Mutating a minibinder against a perch-family kinase

A phenylalanine on a largely hydrophobic helix face marked the binding site on homeodomain-interacting protein kinase 1-like from Percidae. No assay was performed, and all structures and effects on binding were model predictions.

Target sequence, possibly a single domain: MGNKPISISPDSNLEELYSLPRRYEVLKLLGQGNFGVVLKCLDQDTKKTVAIKVAKVYTDLNEEASMMQVLMDNNLDQQNIVKFYGGFWMNKYLVFEMLDMSLKNYLCKREAPMSPQDIRTVIQQLAKAFDALTTIGVIHTDVTTTNIMLVDHVRQPFKVKLIDFGLAIFKSKAKHVKIHQTPFFWWGLQKI

Starting binder: MSDDDDDEDDEELLEALARVVRRYRRDGTDDESIEFVARAVGSIAKELAGGLSPAELAAILDDE

Predicted structure:
């Protein structure tokens, strides 16, 4: 893991460590980074699993929450973008639909290359998602196979969704900020 | 100078990607937006390709 957890007793329980409401039962730590952690949880009210992104102590996820709300208000969850259910506790906790695994992890485990049809299937979905983002003036800025998630690699092979809009910006602001996806931004300044 | 395209191995791929994007675009989407999307997806397409050349990948995208 990239970041170490807070000093922890071996007997610590994840729910106590992250202080989640009783509505959410922690099932598994999915990952952690500089922002905090992502937990797989059972939502006791709906009986469905969700992913909860939890900010570090004394921080919040306000920018990501604000961007995700714009995307949901424009129905981009219907355009291969992860569904966001909302935040709570001043956006210290953000609740998302649960997805399977990243495309990067799946390809690493799979040892065989994707078939031509599978490649086309993924590319068509990404084109749809990015066209929808462009239509509302949003740039993701961090497009990698780590941020492309499979929905269900068994039941819906190569159905994908784009995640992690924590670095996303509006196109109107791009003139004043360097973009993490440098190759595409620099090439975009040189039209065909 | 701008008439001399700096053609890369990727030009054929970008054209194929632009055709894919046009299938999904909404009314009023301009060509600059389509090209931007094609370039954003192009890096991912090459990563998925494994050993395929850009031309082979473009052919895959055109088959439907």
């Amino acid at each position: 893991m990239g970041n170490k957890p807070i000093s922890i007793s071996p007997d610590s329980n994840l729910e106590e460590l992250y202080s989640l409401p009783r509505r959410y039962e922690v099932l598994k730590l999915l990952g952690q980074g500089n922002f905090g952690v992502v937990l797989k949880c059972l939502d006791q009210d709906t009986k469905k699993t969700v992913a909860i992104k939890v900010a570090k102590v004394y921080t919040d996820l306000n920018e990501e929450a604000s961007m995700m709300q714009v995307l949901m208000d424009n129905n981009l969850d219907q355009q291969n973008i992860v569904k966001f259910y909302g935040g709570f506790w001043m956006n210290k906790y953000l609740v998302f639909e649960m997805l399977d695994m990243s495309l990067k992890n799946y390809l690493c485990k799979r040892e065989a290359p994707m078939s031509p049809q599978d490649i086309r299937t993924v590319i068509q979905q990404l084109a749809k998602a990015f066209d929808a983002l462009t239509t509302i003036g949003v740039i993701h800025t961090d497009v990698t196979t780590t941020n492309i998630m499979l929905v269900d690699h068994v039941r819906q092979p190569f159905k994908v969704k784009l995640i992690d809009f924590g670095l996303a910006i509006f196109k109107s602001k791009a003139k004043h900020v360097k973009i993490h996806q440098t190759p595409f931004f620099w090439w975009g300044l040189q039209k065909i | 100078m701008s008439d001399d395209d700096d053609d890369e191995d990727d030009e054929e791929l970008l054209e194929a990607l632009a055709r894919v994007v046009r299938r999904y675009r909404r009314d009023g989407t301009d060509d600059e937006s389509i090209e931007f999307v094609a370039r954003a997806v192009g890096s991912i397409a090459k990563e998925l390709a494994g050993g395929l050349s850009p031309a082979e990948l473009a052919a895959i995208l055109d088959d439907e």

The binder's second helix laid V37 and V41 against this phenylalanine, the target's F130, while I44, A45 and L48 covered the adjoining surface. All mutations were in the binder, and residues numbered above 100 belong to the target. Each mutant was compared with the parent sequence, the best design up to that point.

The first mutant, E to R at position 35 with I to L at position 44, scored below the parent sequence. Neither residue at 35 held a target contact, and L44 touched the same patch as isoleucine, including V143 and I148, so the contacts left the decline unexplained.

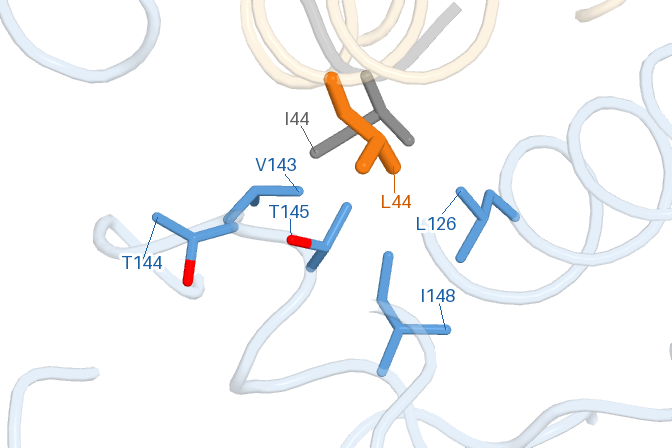
I to L at position 44 beside L126, V143 and I148, with the old side chain gray, the new one orange and target residues blue. In every panel, a dashed line is a polar contact in that particular model; the text counts only contacts that most of the models share.

With G to A at position 42 and A to K at position 45, the modelled interface deteriorated sharply. No reliable pose emerged. A45 had rested on the target's I123, where a long, charged lysine may have been hard to accommodate.

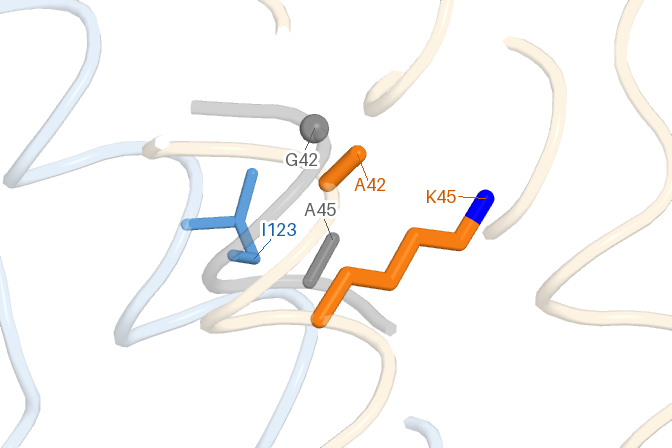
A to K at position 45 and G to A at position 42, with target I123.

Mutating L to E at position 57 and L to G at position 61 reduced predicted binding. These third-helix leucines had grazed I119 and covered I123, respectively. Neither replacement kept a contact and the binder docked differently, suggesting a lost hydrophobic support.

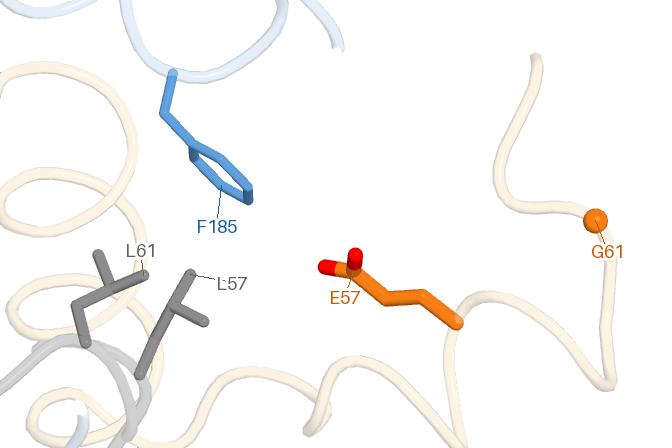
L to G at position 61 and L to E at position 57, with target F185 and the old binder superposed on the new pose.

A mutant carrying A to N at position 40 and V to A at position 41 scored below the parent sequence. N40 reached F130, but A41 kept only F130, giving up I123 and L126. Alanine probably underfilled this nonpolar space.

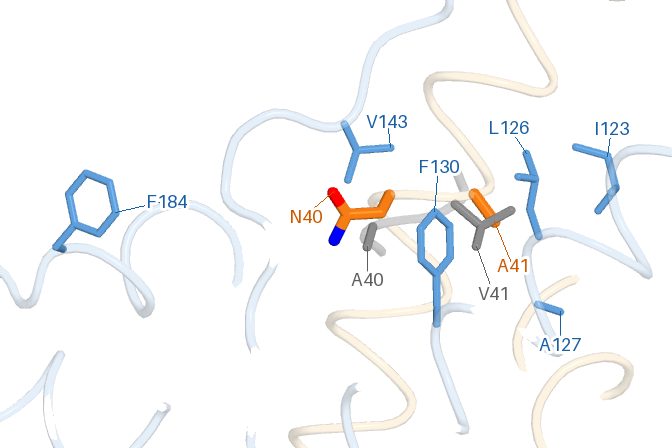
V to A at position 41 and A to N at position 40, near target I123, L126 and F130.

G to F at position 42 and L to Y at position 48 greatly reduced predicted binding. F42 found no partner, while Y48 left L103, I119 and V122 for L107 and T145, and the pose shifted. The aromatic ring may have fitted the leucine's pocket poorly.

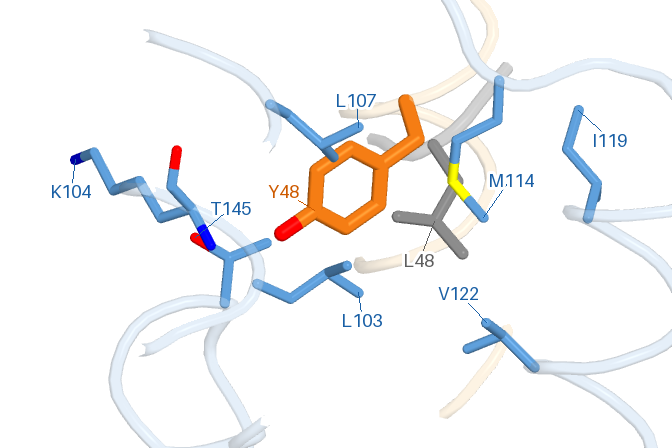
L to Y at position 48, among target L103, L107, M114, I119 and V122.

After Y to H at position 24 and L to M at position 48, predicted binding was essentially unchanged. H24 kept Q124 but lost K128. Flexible, nonpolar M48 preserved the leucine's contacts, adding I123 and a backbone hydrogen bond with R110. The parent sequence was retained.

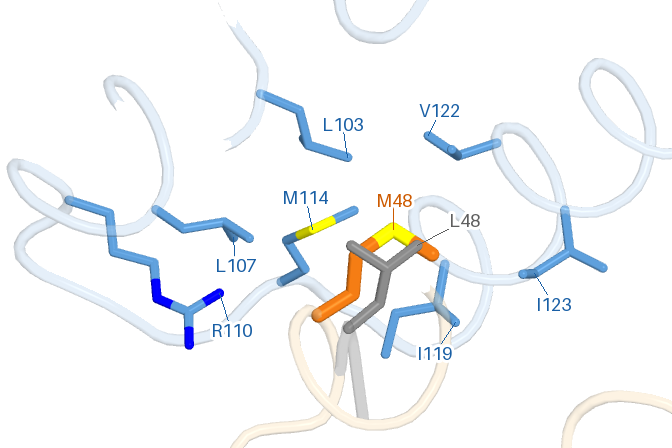
L to M at position 48, among target L103, R110, M114 and I123.

Combining A to K at position 18 with V to L at position 41 improved the modelled interface. Position 18 stayed out of contact, whereas L41 exchanged I123 for A127 and kept L126 and F130. The longer side chain plausibly filled this space better, although I44 lost L126. This mutant became the parent sequence.

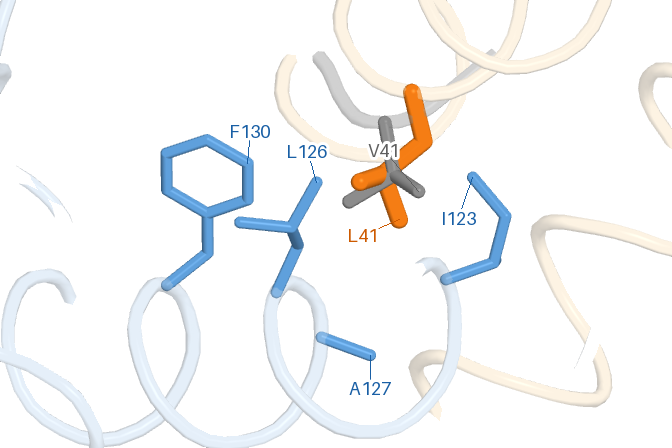
V to L at position 41, against target I123, L126, A127 and F130.

R to L at position 26 together with I to F at position 60 scored below the new parent sequence. Binder loop residue 26 lost its backbone hydrogen bond with D131, and F60 stayed on P116 but lost the one with R120. Either loss could have mattered.

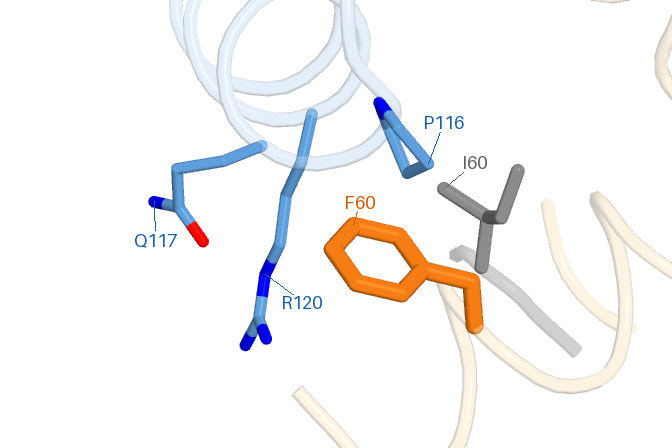
I to F at position 60, near target P116, Q117 and R120.

Predicted binding was reduced by R to L at position 25 and L to A at position 61. L25 leaned on D131, which arginine had only brushed, but could not complement its charge. A61 no longer reached I123, again suggesting a need for bulk there.

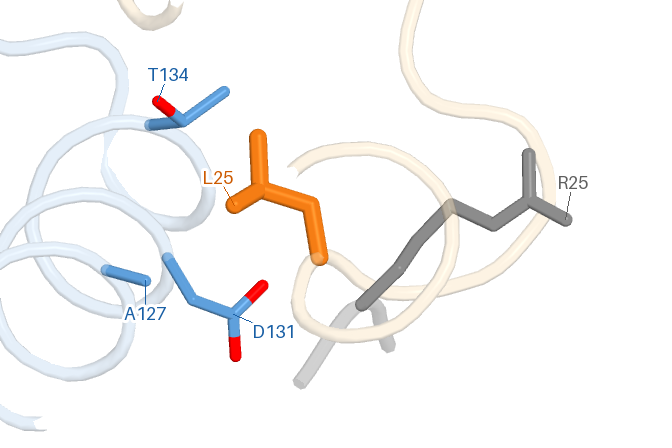
R to L at position 25, near target A127, D131 and T134.

The modelled interface deteriorated with L to N at position 17 and E to Y at position 64. Y64 gained a hydrogen bond to Q124, and position 17 still only skimmed I123, so the contacts offered no clear cause. Asparagine, a poor helix former, may have weakened the first helix.

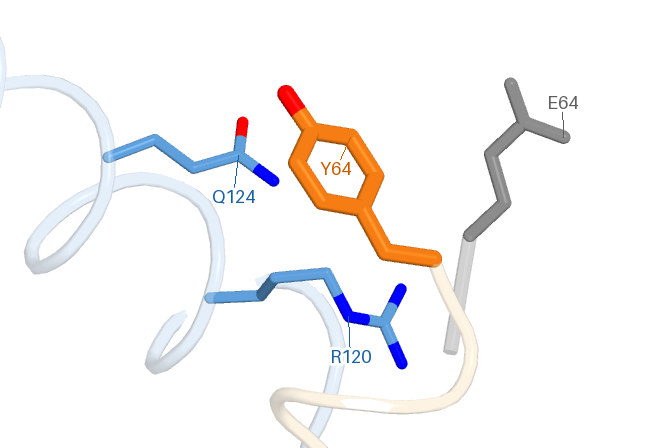
E to Y at position 64, beside target R120 and Q124.

R to S at position 23, paired with L back to V at position 41, scored below the parent sequence. S23 lost a marginal contact with Q124, V41 returned from A127 to I123, and the pose moved. This supported leucine at 41 without isolating its effect.

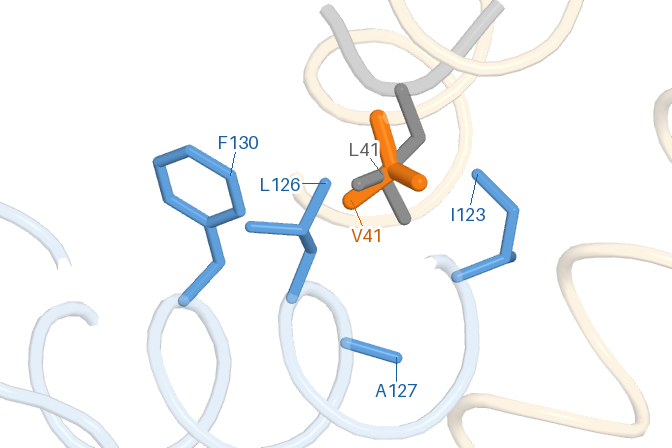
L to V at position 41, against target I123, L126, A127 and F130.

F to L at position 36 and A to E at position 45 caused a large reduction in predicted binding. F36 had lain against I139 and W187, and A45 against I123, but the mutant could not be placed confidently. As with lysine, a bulky, charged residue at 45 was a plausible cause.

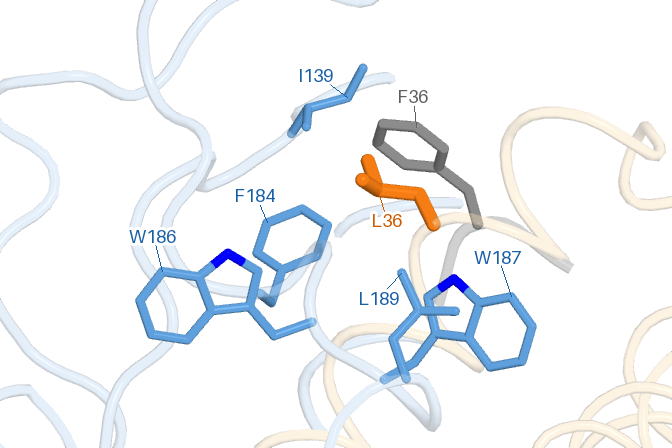
F to L at position 36, near target I139, F184 and W187.

Introducing Y to T at position 24 and I to E at position 44 reduced predicted binding. T24 kept K128 but lost A127 and D131, while E44 lost T145 and I148. A carboxylate probably suited this largely nonpolar patch poorly.

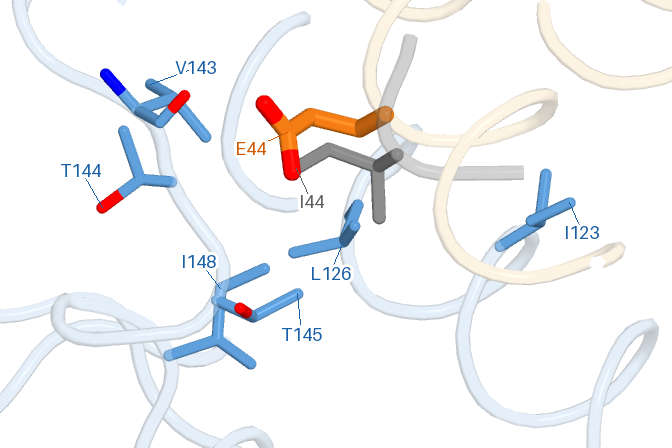
I to E at position 44, near target V143, T144, T145 and I148.

The mutant with L to F at position 17 and E to S at position 47 scored far below the parent sequence. F17 made fuller contact with I123, but the short serine lost the glutamate's hydrogen bond to T145, and I44 also slipped off that threonine. This polar anchor therefore appeared important.

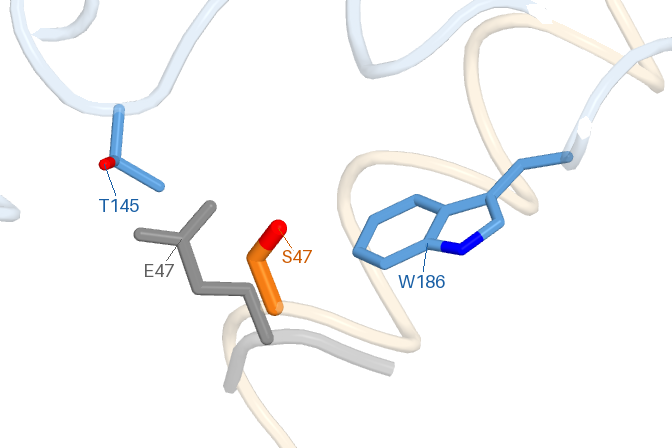
E to S at position 47, near target T145 and W186.

T to N at position 29 with F to R at position 36 improved predicted binding. N29 hydrogen-bonded to D131 and T135, where threonine had only grazed the target. R36 kept I139 but lost W187 and approached the like-charged K171, so the asparagine seemed the likelier contributor. Elsewhere, E47 gained a salt bridge with K104 and L48 a backbone hydrogen bond with R110. Both mutations entered the parent sequence.

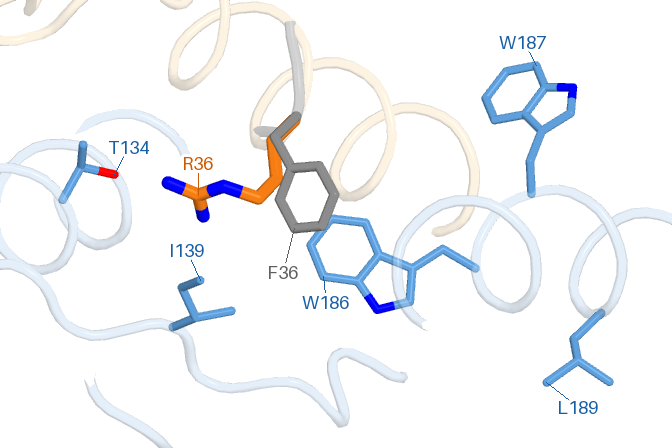
F to R at position 36, near target T134, I139 and W187.

D to Y at position 6 and S to D at position 33 left predicted binding about the same. Position 6 remained out of contact. D33 replaced serine's hydrogen bond to K171 with a salt bridge, a gain perhaps offset by R26 losing its bonds to D131. Neither mutation was kept.

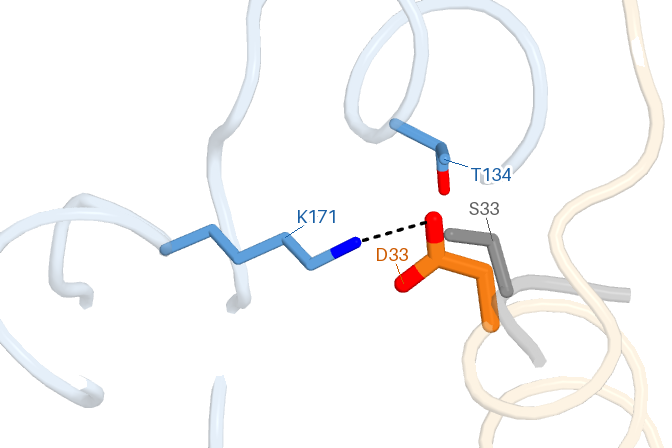
S to D at position 33, beside target T134 and K171.

With D to L at position 10 and V to N at position 37, the mutant scored about level with the parent sequence. L10 newly reached W187, and N37 hydrogen-bonded to T134 while still touching F130. Y24 lost D131 and R26 lost T135, possibly cancelling these gains, and the parent sequence stood.

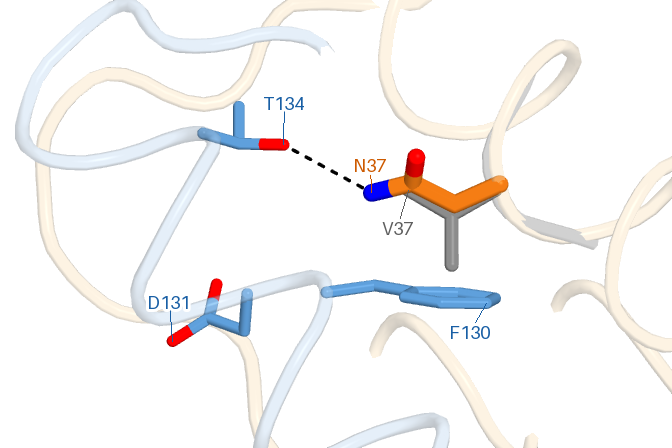
V to N at position 37, beside target F130, D131 and T134.

The best design thus carried K18, N29, R36 and L41. It scored far above the starting binder, and its interface was predicted with confidence.

Final binder: MSDDDDDEDDEELLEALKRVVRRYRRDGNDDESIERVARALGSIAKELAGGLSPAELAAILDDE

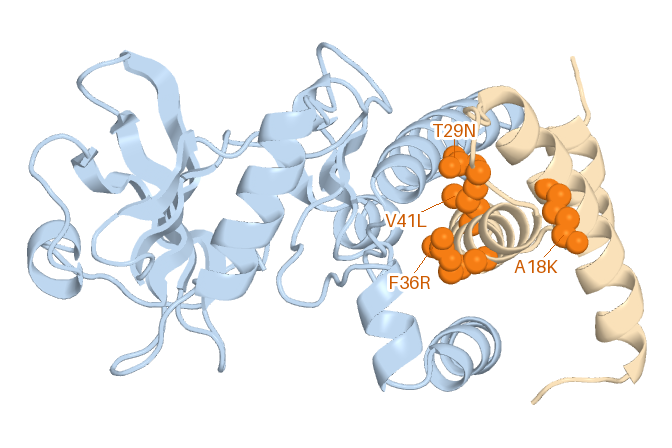
The final complex, with the target pale blue, the binder pale orange and side chains differing from the start as orange spheres.

Because mutations came in pairs, individual preferences remained inferences. The predictions favored an aliphatic core on the binder: leucine at 41 against the target's L126, A127 and F130, isoleucine at 44 against V143 and I148, and leucine or methionine at 48 against L103, M114, I119 and V122. Alanine at 45 and leucine at 61 suited I123.

Around that core, they favored polar partners: glutamate at 47 for the target's T145 and K104, asparagine at 29 and arginine at 26 for D131 and T135, and serine or aspartate at 33 for K171. They weighed against charge at 44 or 45, tyrosine at 48, and shortening the side chain at 41, 47 or 61. Replacing glycine at 42 also looked risky, since both such mutants scored far below their parent sequence.